The starting design was an 88-residue helical minibinder set against a Pseudomonas protein that contains a resolvase/invertase-type recombinase catalytic domain.

Target sequence: MTIFAYVRATATHPSGDAQRNEIAAAHRVERWFKDVELGESTSILELPGFSELFKLARKGDTVIVYANECLGSSVRAFLQALEALQKRGVQVMSVQGGDLSAFGRQVFRTLNSIARLRDTVRGAR

Starting binder sequence: MEVIVFAVAYLFVMYKEGEISREEFRAALKKLRKKLEEIDASKEEFRKAAKKFADWFFPDEKEKEEFLDFFDEFIDEAFKEKKRRRRR

Co-folded model of the target and the binder:
Amino acid sequence: MTIFAYVRATATHPSGDAQRNEIAAAHRVERWFKDVELGESTSILELPGFSELFKLARKGDTVIVYANECLGSSVRAFLQALEALQKRGVQVMSVQGGDLSAFGRQVFRTLNSIARLRDTVRGAR
Amino acid sequence: MEVIVFAVAYLFVMYKEGEISREEFRAALKKLRKKLEEIDASKEEFRKAAKKFADWFFPDEKEKEEFLDFFDEFIDEAFKEKKRRRRR
């Protein structure tokens, strides 16, 4: 079980150092990964820092982010990132948002029950 | 409650992007209002949660206002339906 942290500067959270300090204060992080902002619509699944983390993360590992928008600045991008990590058995935690893996499972269950949108929620499945 | 708010936001985005039809959107919202009845929370608690999520998912002020206006209509309709069911 390894605890990773992922840091991504965004428009609302521009300082990667501040994010790192807040995460380190709350969690014992073993490996740090980061991306600089390359564009507002870019999925983190395509970013080099997150891609390296994703190659190393295994079932039972945890990824810590500072805030939810570090995983995505849209509803769709956020769910795609969460689903990719959940399929690998990786838990996701947010300093500001709490257990994002549990939240994501509840959202997916709800969406599947009301509209059969699972393929759309999963994106390029 | 946050799950409901997120689901409304997701359906709103899907409809605005043309991923689902108007009929699909309305049908999904109707089912979601029934699920809301199972949650013990007030209109104000839902509105507060919606404002928090809107700041996160809709950085553009126009889109944020559109979502919040839509959410207000959604929650008003959901609580009207809840009252009709409870009056018996």

Every structure and every effect on binding described here is a computed estimate, presumably a reasonable one, and none was measured.

The binder's first helix lay along a largely hydrophobic face of the target. Its V3 touched target F103, Q106 and V107, its F6 sat among V75, F78, L79, F103 and V107, and its Y10 reached V75, L79, L111, L117 and V121. Farther along, binder M14 met target T120, and binder E17 formed a salt bridge with target R76. From the second helix, K31, L32 and K35 gathered around target I114, with K35 also hydrogen bonding to S113. The third helix placed W56 against target N68 and E69, and F57 against S74, V75 and F78. Each variant was made from, and compared with, the best design at that point, called the template.

The first variant carried E2V, near the start of the binder's first helix, and predicted binding was reduced. The glutamate had only grazed target F103, whereas the valine rested against it. A nonpolar side chain beside an aromatic ring looks sensible, so the contacts do not explain the loss.

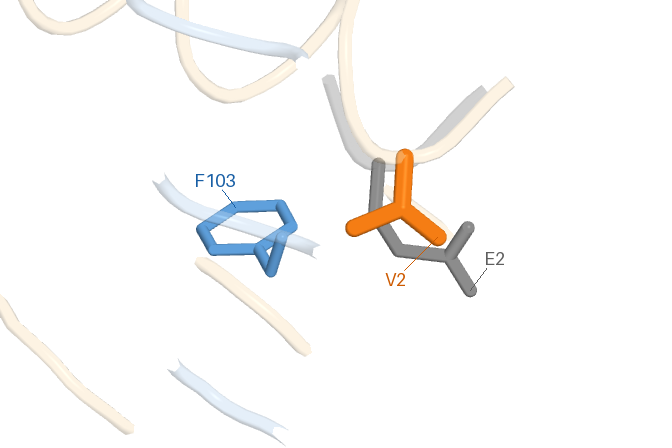
E2V beside target F103, with the old side chain in gray, the new one in orange and the target's residues in blue. Throughout, dashed lines are the polar contacts of just the one model drawn; the text follows the consensus of the predictions, so the two can differ.

Y10F, also in the first helix, left predicted binding about the same. Without the hydroxyl, the ring still lay against target V75, L79, L111 and V121 but no longer reached L117. Elsewhere, binder L11 met target I114, and binder W56 made a hydrogen bond to the backbone of target G72. These changes may have offset one another, and the starting design remained the template.

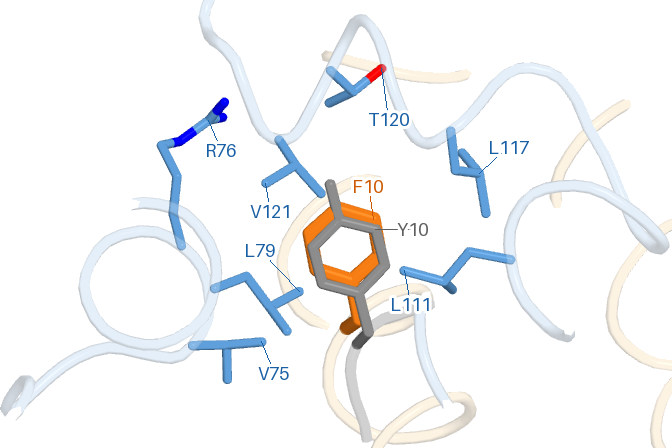
Y10F among target V75, L79, L111, L117 and V121.

A28S and K31F came together in the second helix, and the pair was favored by the calculation. The lysine at 31 had touched only target I114, while the phenylalanine spread across S113, I114 and L117. Position 28 stayed at the fringe, with the alanine brushing target I114 and A115 and the serine brushing I114, L117 and R118. Binder K35 lost its packing against I114, but L11 gained that contact, and binder I20 and E24 settled against target R118. An aromatic ring is a plausible cover for exposed isoleucine and leucine side chains, although this variant could not divide the credit between the replacements. Both were carried forward in the new template.

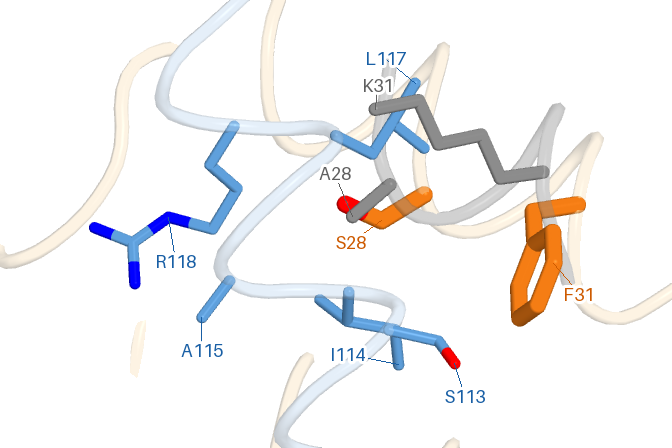
K31F and A28S near target S113, I114, A115, L117 and R118.

Combining L32K in the second helix with D55Y in the third produced a large predicted loss. The leucine had leaned on target I114, and the aspartate had been in marginal contact with target T12. The variant could not be placed reliably on the target, so its new contacts are unknown. Putting a charge where a leucine met a hydrophobic neighbor could be costly, but the bulky tyrosine may also have contributed.

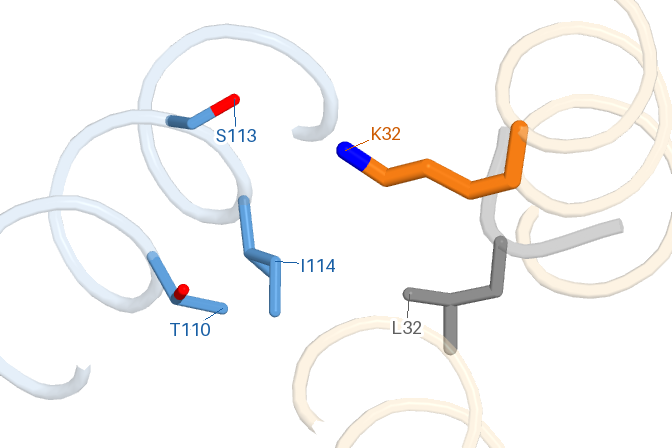
L32K with target T110, S113 and I114.

Y10F was then tried on the template containing S28 and F31, and predicted binding was reduced. Tyrosine and phenylalanine both lay against target V75, L79 and L111, so the contacts offer no clear reason. A replacement that had been neutral in the starting design carried a cost in this one, and the tyrosine stayed.

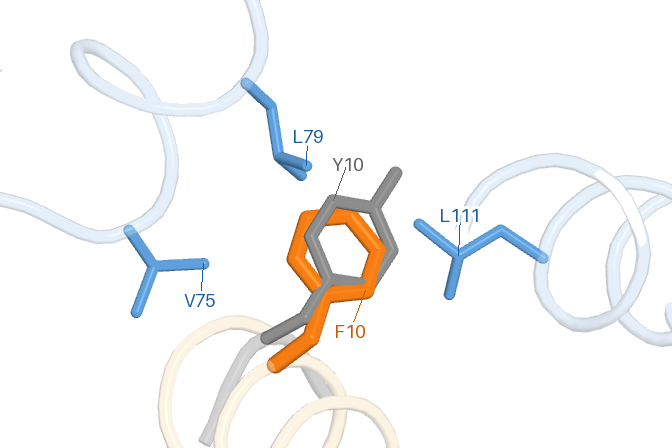
Y10F against target V75, L79 and L111.

The next variant paired V13I in the first helix with F31N in the second, and was strongly disfavored by the calculation. Either residue at position 13 only skimmed target V75. The asparagine at 31 found no lasting partner, giving up the ring's hold on target S113, I114 and L117. The binder also shifted: its K35 came against target T110, its F6 left L79 and V107, and its L11 left I114. A short polar side chain probably covers the patch around I114 poorly, though a contribution from V13I cannot be excluded.

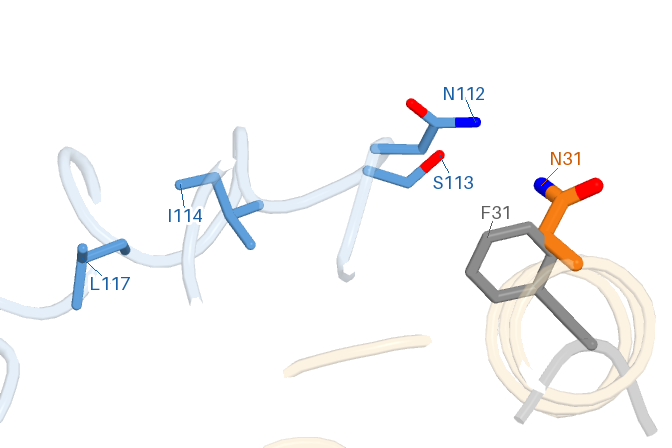
F31N near target N112, S113, I114 and L117.

F31R on its own gave a predicted loss. The arginine still lay against target I114 and hydrogen bonded to its backbone, as did binder S28, but the phenylalanine's contacts with S113 and L117 disappeared. Binder I20 also stopped packing against target R118, and binder E24 against R118 and V121. The added hydrogen bonds apparently could not make up for the lost packing, which suggests that this spot rewards broad nonpolar coverage.

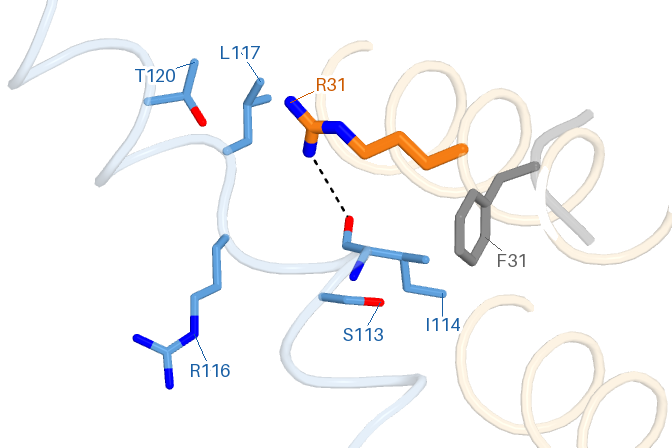
F31R with target S113, I114, R116, L117 and T120.

With E17R in the first helix and E24D in the second, predicted binding was greatly reduced. Position 17 went from a salt bridge with target R76 to a positive charge close beside that arginine. The glutamate at 24 had lain along target R118, V121 and R122, forming salt bridges with the arginines; the shorter aspartate still touched R118 but bridged only to R122. Other contacts went too: binder I20 with target R118, A27 with L117, and W56 with the G72 backbone. Charge repulsion and shortened reach are both plausible causes, and their shares are unknown.

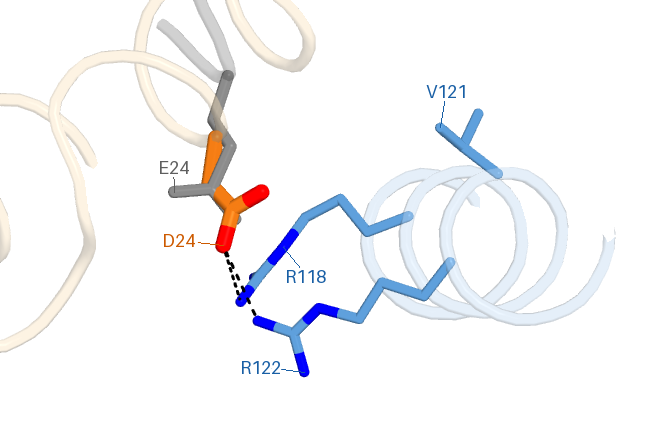
E24D facing target R118, V121 and R122.

V3P, at the beginning of the first helix, improved predicted binding. The proline touched target F103, Q106 and V107, just as the valine had, so the contacts do not account for the gain. Proline is often well accommodated in the first turn of a helix, and it may have steadied the backbone while still offering a compact nonpolar surface. It joined S28 and F31 in the template.

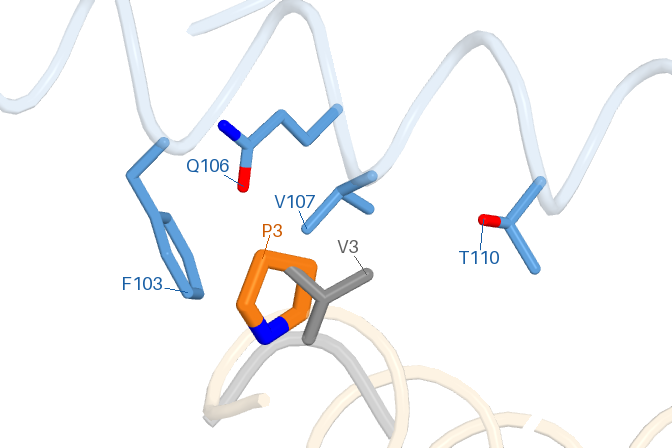
V3P beside target F103, Q106, V107 and T110.

A variant with M14Q in the first helix and F31Y in the second was disfavored by the calculation. The methionine, by now only in light contact with target R76, gave way to a glutamine that hydrogen bonded to target R118, and binder E24 lost its salt bridge to that same arginine. The tyrosine added a hydrogen bond to target S113 and kept against S113 and I114, but lost L117. Either the missing salt bridge or the thinner packing might have outweighed the new hydrogen bonds.

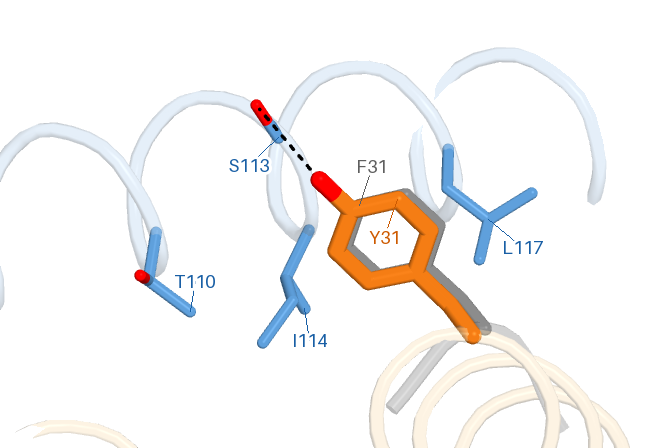
F31Y near target T110, S113, I114 and L117.

Y10F returned, this time with P3 in place, and the result was a predicted loss. The ring kept target V75, L79 and L111 as neighbors, while binder L11 slipped away from target I114. The hydroxyl may subtly affect how the helix sits in designs carrying S28 and F31, but no hydrogen bond was seen that would explain the preference.

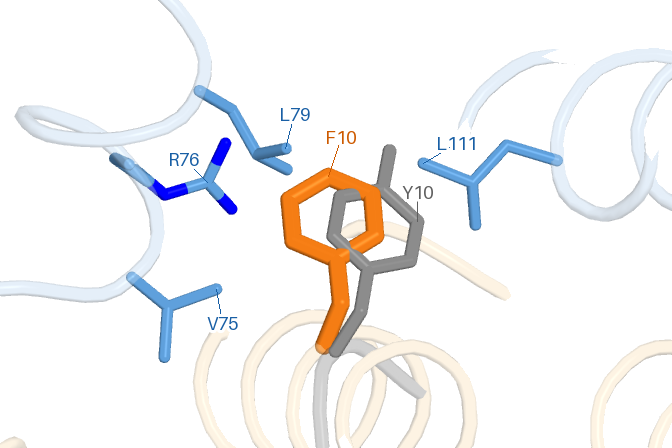
Y10F with target V75, R76, L79 and L111.

Y10R, at the same position, sharply reduced predicted binding. The arginine retained target V75 and L111, lost L79, and brought its positive charge close to target R76. Binder F53 picked up target V75, but L11 left I114, E24 lost its salt bridge with R118, and W56 lost its hydrogen bond to G72. A hydrophobic site bordered by an arginine is likely a poor home for another arginine.

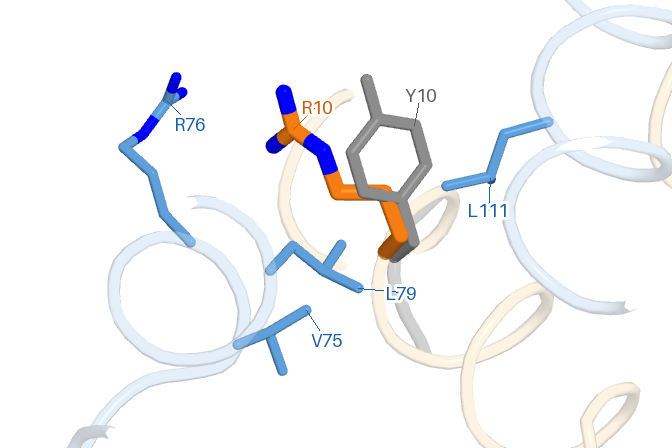
Y10R among target V75, R76, L79 and L111.

Tested alone, M14Q brought a predicted loss. The methionine's faint contact with target R76 was exchanged for a faint one with R118. Binder L11 came away from target I114, and the salt bridge between binder E24 and target R118 was absent, as in the other variant with this glutamine. Position 14 may therefore matter through its effect on neighboring contacts more than through its own.

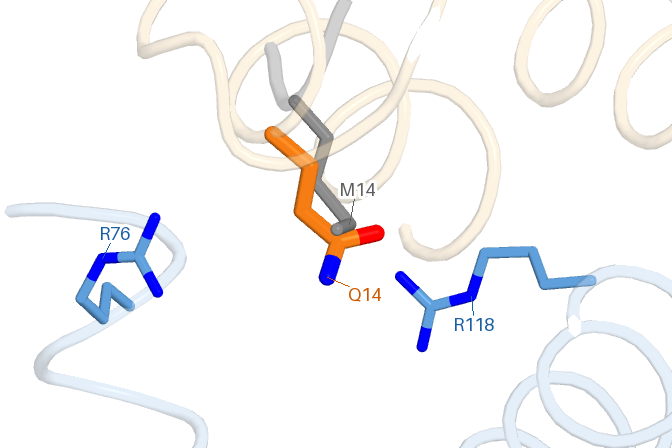
M14Q near target R76 and R118.

F31Y by itself left predicted binding essentially unchanged. The tyrosine preserved the ring's contacts with target S113, I114 and L117 and added a hydrogen bond to S113, with no evident benefit. Either aromatic residue thus seemed to serve, which points to M14Q as the likelier source of the earlier pair's predicted loss. The template kept F31.

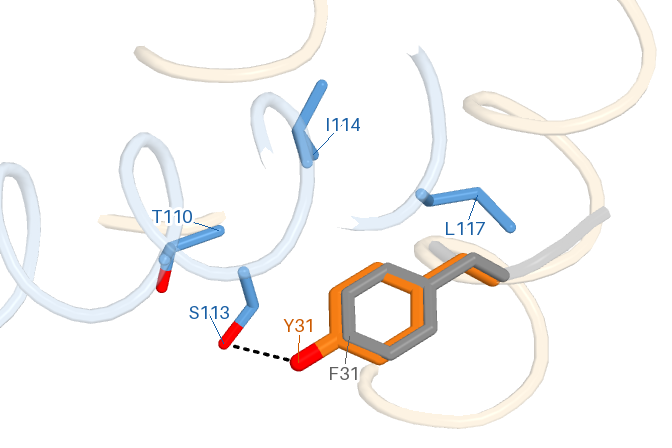
F31Y alongside target T110, S113, I114 and L117.

When Y10F was combined with A27I in the second helix, predicted binding was reduced. Position 10 held on to target V75, L79 and L111. The isoleucine kept the alanine's contact with target L117 and extended to V121, while binder E24 lost both V121 and its salt bridge to R118. The larger side chain may have crowded the glutamate, but Y10F alone was already disfavored on this template, so the effect of A27I remains uncertain.

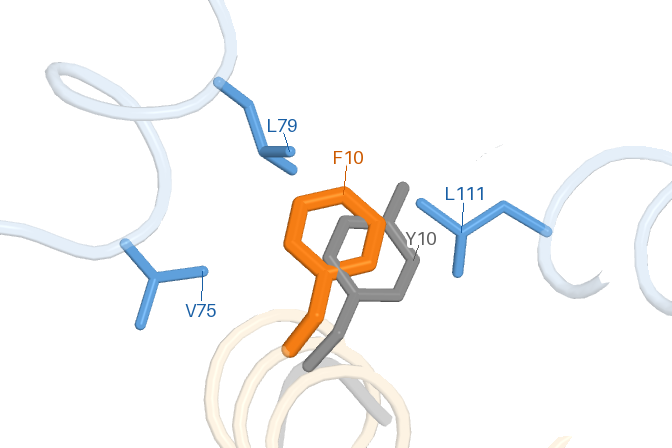
Y10F next to target V75, L79 and L111.

K51R, in the third helix, made no real difference to predicted binding. Neither side chain kept up any contact with the target, and a neutral result fits an exchange of one positive residue for another away from the interface. The lysine was retained.

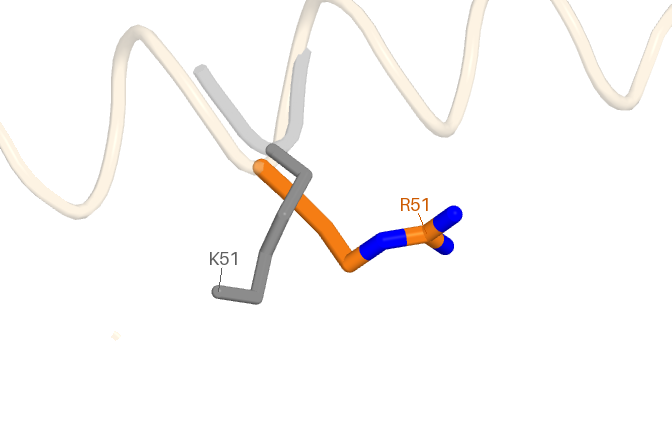
K51R, with no target residue close enough to be drawn.

The best design overall carried V3P, A28S and K31F. Its predicted binding was greatly improved over the start, and its interface was modelled with confidence.

Final binder sequence: MEPIVFAVAYLFVMYKEGEISREEFRASLKFLRKKLEEIDASKEEFRKAAKKFADWFFPDEKEKEEFLDFFDEFIDEAFKEKKRRRRR

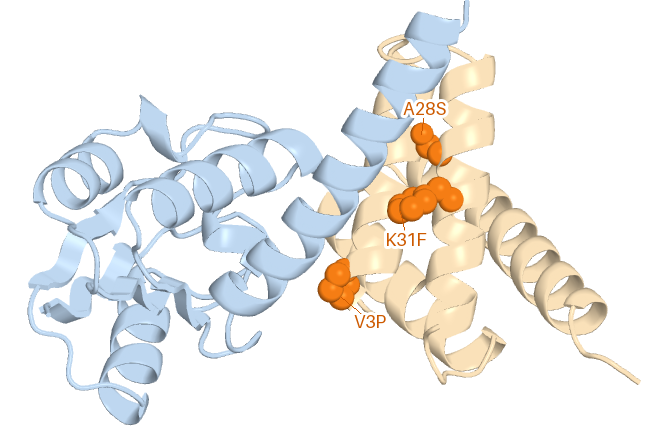
The final complex, with the target in pale blue, the binder in pale orange and the side chains that differ from the start as orange spheres.

For this target, the predictions favor nonpolar coverage of its helices, with acidic side chains meeting the arginines at the edge. On the binder, that means proline at 3 against target F103, Q106 and V107, tyrosine at 10 against V75, L79 and L111, and phenylalanine or tyrosine at 31 across S113, I114 and L117, the latter position tested with an aromatic ring only alongside S28. Binder L11 and L32 add cover for target I114. Binder F6, F53, W56 and F57 form an aromatic layer over the region of target V75, F78 and F103, though none of them was varied. Binder E17 and E19 pair with target R76, and E24 has the length to reach both R118 and R122.

The predictions argue against arginine at binder positions 10 and 31, valine at 2, glutamine at 14, and phenylalanine at 10 once S28 and F31 are present. With less certainty, because they were only tried in pairs, they also discourage asparagine at 31, lysine at 32, arginine at 17 and aspartate at 24. Across these variants, an extra hydrogen bond brought no predicted gain when packing or a salt bridge was lost along with it.